The starting design is a 76-residue minibinder that lays two of its helices against a mostly helical face of its target, a DUF2188 domain-containing protein from Halieaceae.

Target sequence: MTDVYVVRNQLGHYWGKGKAWADGSDPRSVARFRHEDEAVNTLFELSSRDIELRGEVLAVTLSERGEPQVTPSDHPLPQEPEEDDEDAAAASGEDALSS

Starting design: SILEKLIKLFEDFIKNGDSAKEKLKFLQDIQDLLDNASKKDLKKFYKKVKKVVKKVKKNPKVLKAVLKYVEKYIKQ

Co-folded model of the target and the binder:
């Protein structure tokens, strides 16, 4: 089984590809590292900037689709304002006219 | 004591710490000890770290992080 490395914090959230924490419900959003020291360096950098971070590097296996097999957290992510309504409306209007 | 453990951990890191794993483990171990340290011990440890930071130029990011950690715990 091929292992990759992921970074998990004290809430069970995973460091995501979008440079934000994810709850692991979508494995594709979780950043994965081929080498352990890459993940370790990432956690070090995060820890140096965030005193509250209590993280760990985990070895996880890839699924048949090549996605890290992570356990989703029950702890909710912080709520963020939704941006989809404004961005979607603006983009749709321009694209529709061009075609 | 917690102060003695903090000082030993810090000195061991200064002597031996180089790798990303060693840097990470050091910060995590420091955090665990700081959670349980008295303010008196925190102030003593802070003075120790500041003195060493002036002398040692290696790993400035790690040493600055330790200073920030201790400062936050003192202010709590």

The binder's helix 2 sets Leu24 against the target's Val40, Leu43 and Phe44, with Leu27 also on Phe44, while its Gln31 and Asp35 reach the target loop around Arg54. Helix 4 runs from the target's Phe44 and Glu45 to Ile51. All structures here are computed, and every effect reflects how a model rates the predicted interface, with nothing measured.

What happens if helix 2 gives up a leucine for alanine, in L27A? The variant is predicted to bind worse. Leu27 rests on the target's Phe44, and a methyl group probably covers too little of that ring. The model cannot place this variant reliably, so its contacts cannot be read. Leucine stays.

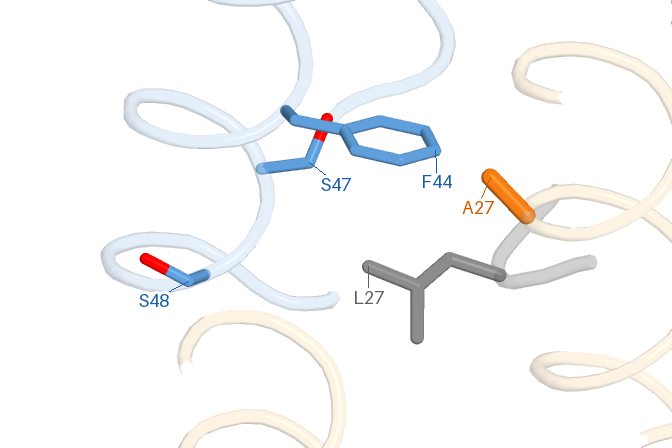
L27A near the target's Phe44, Ser47 and Ser48, with the old side chain gray, the new one orange and target residues blue. The close-ups each come from a single predicted structure, whose polar contacts are dashed; the text follows the consensus of the predictions, so the two can differ.

How does K72M, on helix 4, fare? It is predicted to bind better and becomes the best design so far. Lys72 touches the target's Ile51, whereas methionine lies along Ser48, Arg49 and Ile51. Shedding a positive charge near Arg49 may help. The pose also shifts: the binder's Lys23 gains a salt bridge to Asp37 and its Phe26 meets Phe44, while its Gln28 loses a backbone hydrogen bond.

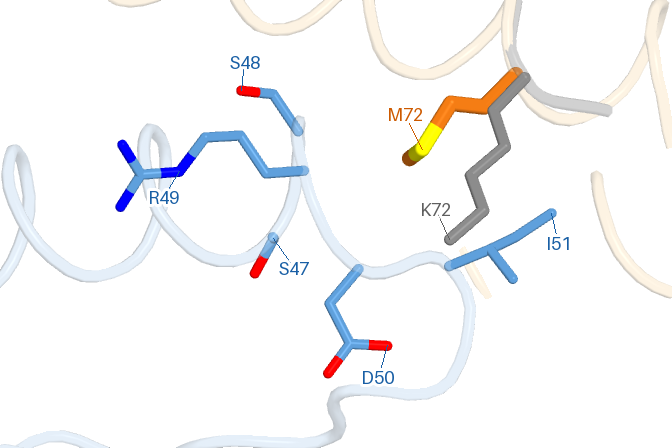
K72M beside the target's Ser48, Arg49 and Ile51, with the old binder laid onto the new pose.

Can a polar residue serve there, as in M72N? Predicted binding is about the same. Asparagine trades methionine's contacts for a hydrogen bond to the backbone of the target's Ser48. Since both neutral residues do similarly, losing lysine may matter more than gaining a greasy side chain. Met72 is kept.

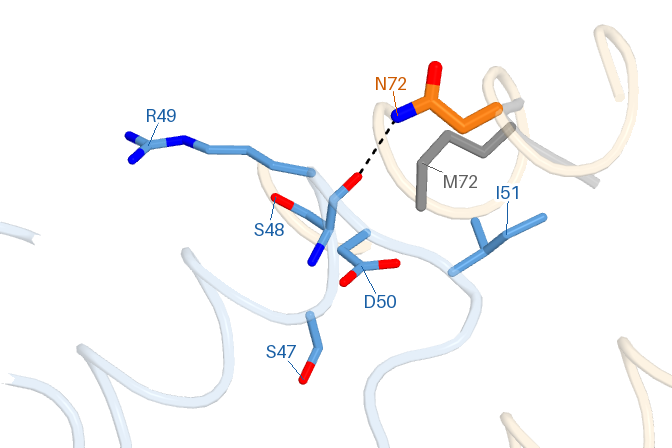
M72N with the target's stretch from Ser47 to Ile51.

Does a single methyl group on helix 2 matter, as A20G asks? The glycine variant is predicted to bind worse and is dropped. Ala20 sits against the target's Glu36, while glycine only grazes Glu36, Asp37 and Val40. Glycine may also loosen the helix.

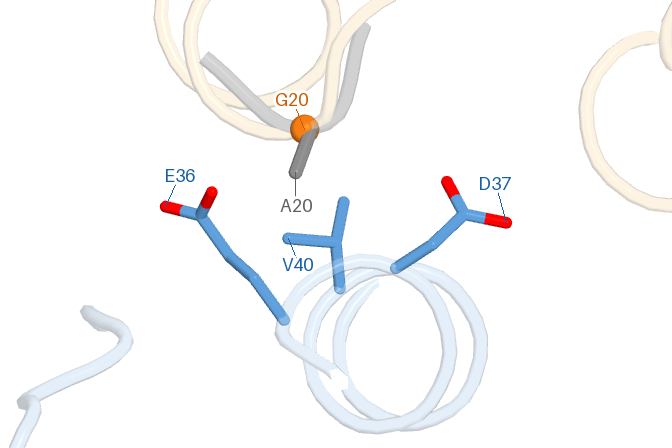
A20G near the target's Glu36, Asp37 and Val40, with the old binder laid onto the new pose.

What about exchanging rings on helix 4, with Y69H? Little changes in predicted binding, and tyrosine remains. Histidine keeps tyrosine's contact with the target's Ser47 and adds a hydrogen bond to its backbone, which brings no evident gain.

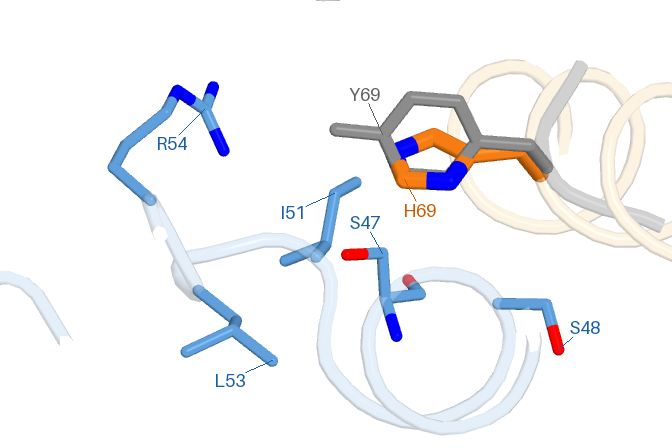
Y69H among the target's Ser47, Ser48 and Ile51.

And with no ring at that position, in Y69Q? This variant is predicted to bind better, and the mutation is carried forward. Glutamine touches both Ser47 and Ser48 of the target, where tyrosine touches Ser47 alone. A flexible polar chain may fit these small serines more easily than either ring.

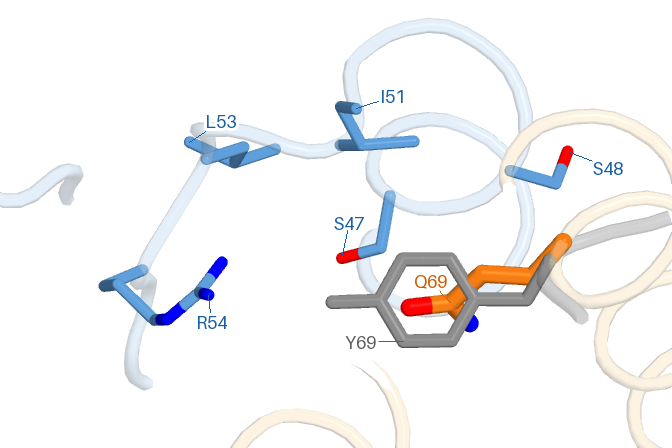
Y69Q among the target's Ser47, Ser48 and Ile51.

Back on helix 2, what does L24S do? It leaves predicted binding roughly level and is not adopted. Leu24 lies on the target's Val40 and Val57, and serine just brushes Val40. The binder's Lys21 gains a salt bridge to Glu36, which might offset the loss.

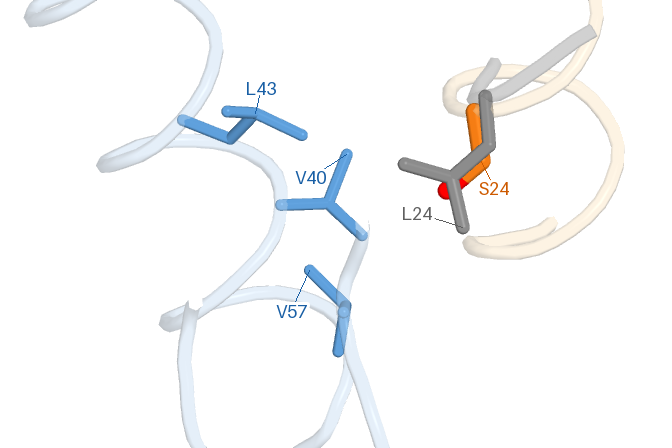
L24S facing the target's Val40, Leu43 and Val57.

Is one positive residue as good as another next door, in K23R? Arginine is predicted to bind worse, so lysine stays. Lys23 pairs with the target's Asp37 and lays its chain over Val40 and Phe44. Arginine retains the salt bridge and Phe44 and hydrogen-bonds to Asn41, but leaves Val40. That nonpolar contact may be worth more than the new bond.

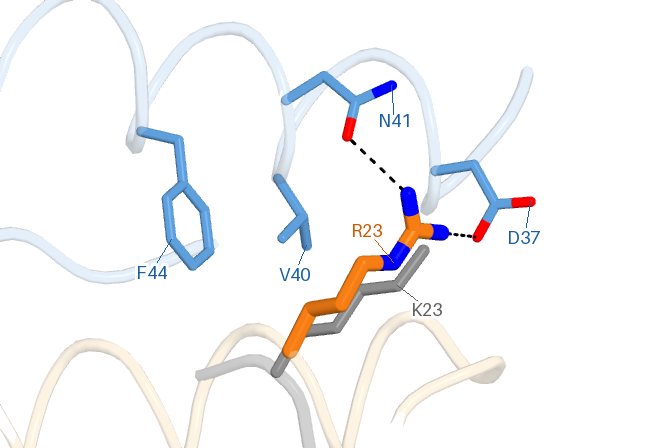
K23R with the target's Asp37, Val40, Asn41 and Phe44.

What comes of a larger hydrophobic residue on helix 4, V66F? The prediction is essentially unchanged, and valine is retained. Val66 sits against the target's Phe44, while phenylalanine makes only glancing contact, so the added ring finds no close partner there.

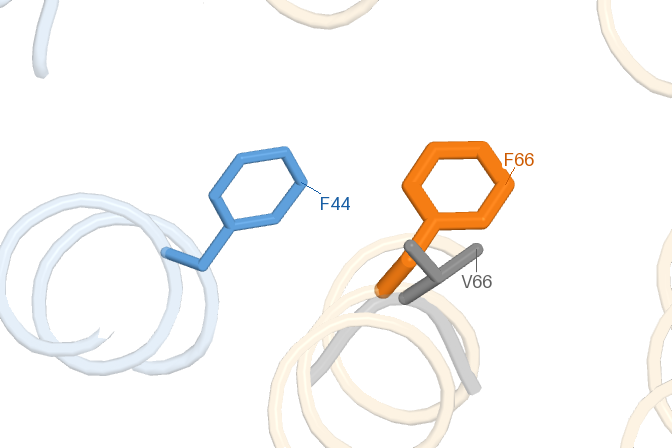
V66F beside the target's Phe44.

How does lysine to arginine play out on helix 4, in K61R? The variant is predicted to bind better and takes over as the best design so far. In the current pose Lys61 touches the target's Asn41. Arginine keeps that contact and forms a salt bridge with Glu45, plausibly through its longer reach. The binder's Ala65 also settles against Glu45.

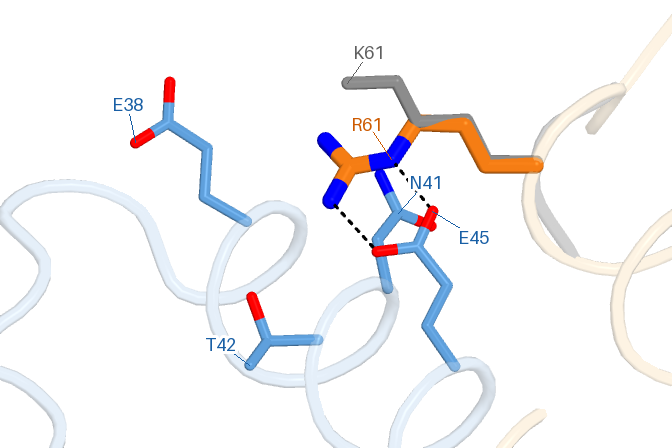
K61R with the target's Glu38, Asn41, Thr42 and Glu45.

Suppose position 23 becomes short and neutral, with K23N? Binding is predicted to be worse, and the mutation is discarded. Asparagine still touches the target's Phe44 but loses both the Asp37 salt bridge and Val40. The binder's Phe26 also leaves Phe44. Both replacements for Lys23 give up Val40, suggesting that its hydrocarbon chain matters.

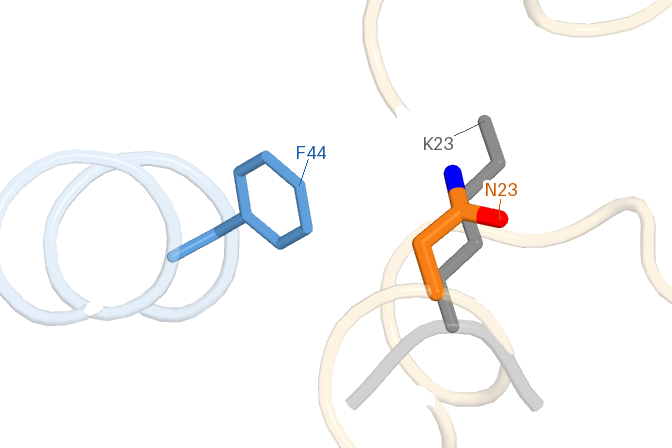
K23N near the target's Phe44, with the old binder laid onto the new pose.

What does a longer polar residue do in place of Leu24, in L24Q? It makes no real difference to predicted binding. Glutamine preserves leucine's contacts with the target's Val40 and Val57 and hydrogen-bonds to the Val57 backbone. The bond may only repay the cost of burying an amide. Leucine stays.

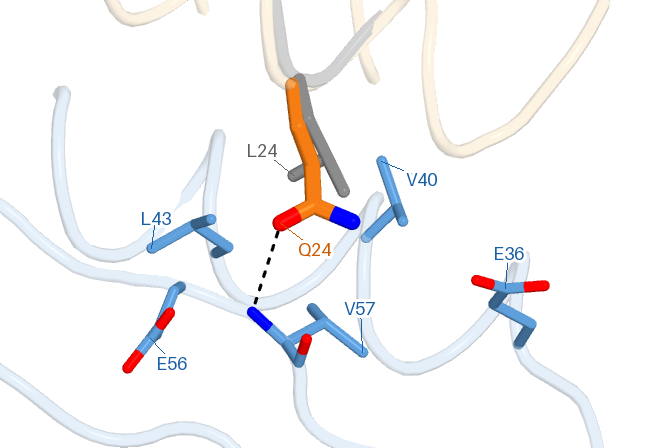
L24Q with the target's Val40, Leu43 and Val57.

Near the end of helix 4, how does Y73R do? It is predicted to bind worse and is set aside. Tyr73 leans on the target's Ile51. Arginine does too, even hydrogen-bonding to its backbone, but it brings a positive charge close to the target's Arg54. Repulsion is a likely cause, and the binder's Gln76 loses Ile51 as well.

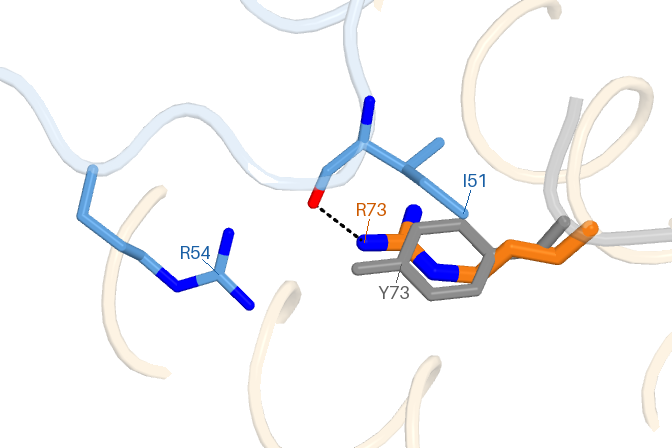
Y73R beside the target's Ile51 and Arg54.

What if helix 4 offers Glu45 another positive charge, through A65K? The model predicts worse binding, so alanine remains. Ala65 sits against the target's Phe44 and Glu45. Lysine keeps these, reaches Ser48 and pairs with Glu45, but the salt bridge from the binder's Arg61 disappears. The new bridge seems merely to displace the old.

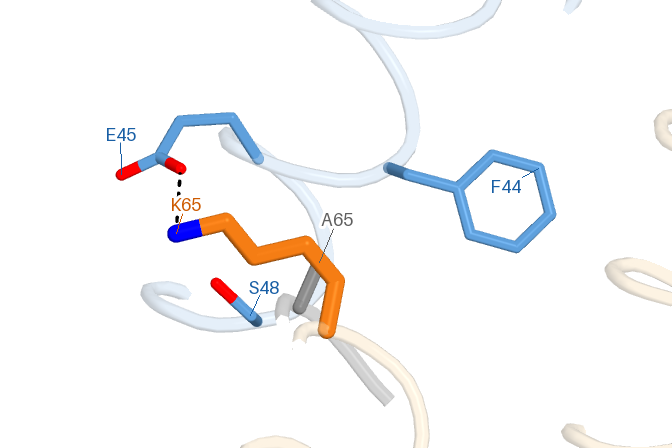
A65K with the target's Phe44, Glu45 and Ser48.

And an uncharged side chain in the same spot, A65L? This one is predicted to bind far worse and is also dropped. Leucine touches the target's Phe44 and Glu45 as alanine does, yet the binder's Arg61 loses Asn41 and its Val66 loses Phe44. Both larger residues disturb their neighbours, suggesting that the helix needs something small here to sit close.

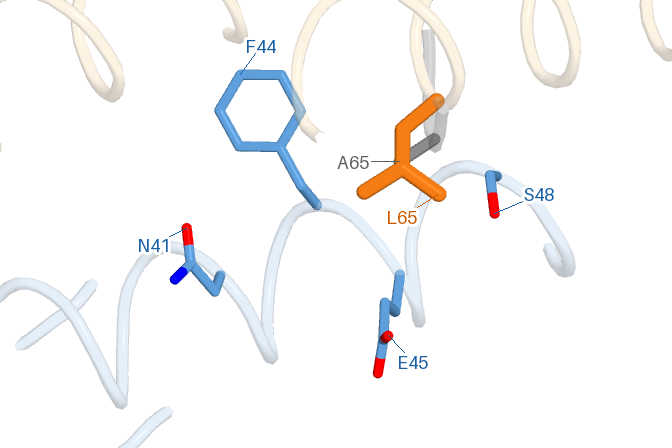
A65L with the target's Asn41, Phe44, Glu45 and Ser48.

How much does the charge on helix 2 count in D35S? The variant is predicted to bind about as well, and is not taken up. Asp35 forms a salt bridge with the target's Arg54, which serine scarcely reaches. A pair at the rim of an interface may contribute little because water competes for both charges.

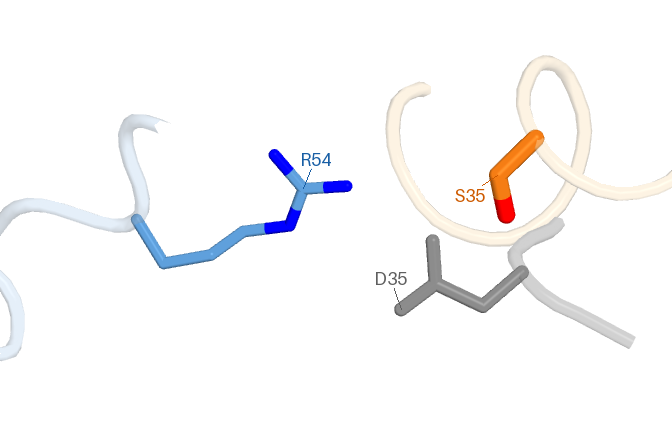
D35S opposite the target's Arg54.

What about a shorter, branched residue at position 24, L24V? Predicted binding holds about steady, and leucine is kept. Leucine's contacts with the target's Val40 and Val57 give way to light touches on those residues and Leu43. With serine and glutamine also tolerated, this position appears permissive.

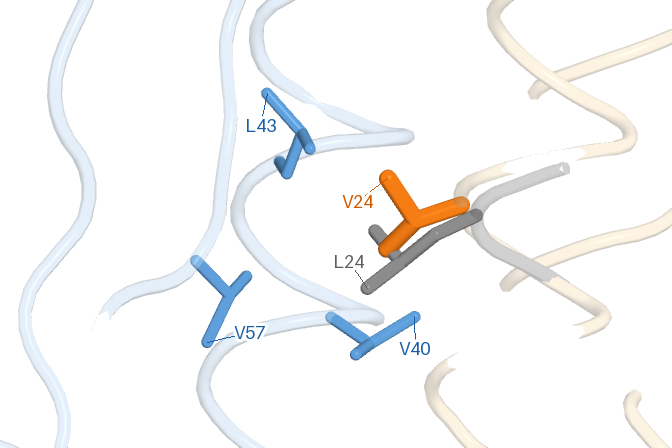
L24V facing the target's Val40, Leu43 and Val57.

What happens when Ala20 grows, in A20L? The variant is predicted to bind worse, so alanine stays. Leucine leaves the target's Glu36 for Val40 and Val57, while the binder's Leu24 loses Val40 and its Lys23 loses Phe44. It seems to crowd its neighbours, making alanine a better fit than either leucine or glycine.

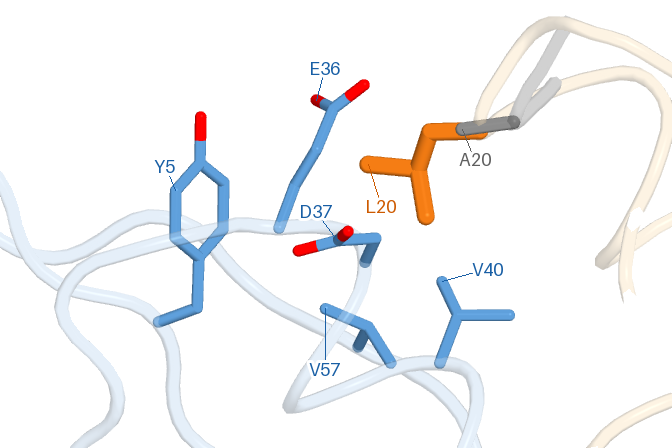
A20L with the target's Glu36, Val40 and Val57, with Tyr5 and Asp37 also drawn.

The best design overall carries K61R+Y69Q+K72M, all on helix 4. It is predicted to bind far better than the start, and its modelled interface is confident.

Final design: SILEKLIKLFEDFIKNGDSAKEKLKFLQDIQDLLDNASKKDLKKFYKKVKKVVKKVKKNPRVLKAVLKQVEMYIKQ

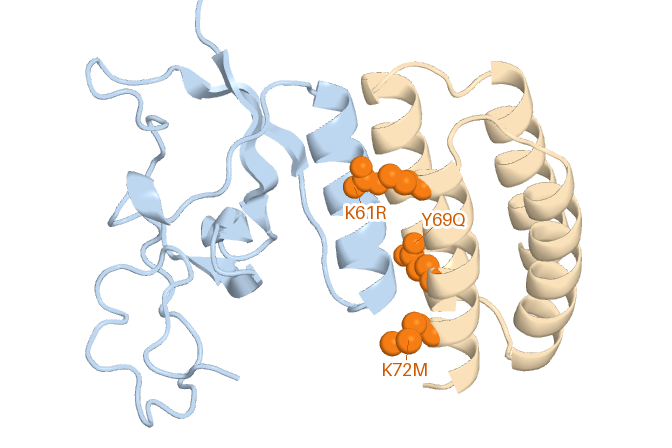
The final complex, with the target pale blue, the binder pale orange and the side chains that differ from the start as orange spheres.

The predictions favor a binder that surrounds the target's Phe44 with nonpolar side chains: Leu27, joined by Phe26, Val62, Ala65 and Val66. Beside this core, they favor lysine at binder position 23, spanning Val40 to reach Asp37, and arginine at 61, pairing with Glu45. Along the target's Ser47 to Ile51, they favor glutamine at 69, a neutral residue at 72 and tyrosine at 73, though Met72 makes no clear contact in the final model. Positions 24 and 35 tolerate the changes tried.

The changes to avoid, by these predictions, are trimming Leu27 to alanine, enlarging Ala20 or Ala65, putting glycine at 20, replacing Lys23 with arginine or asparagine, and placing a positive charge near the target's Arg54. An added hydrogen bond alone gives little reason to expect better binding.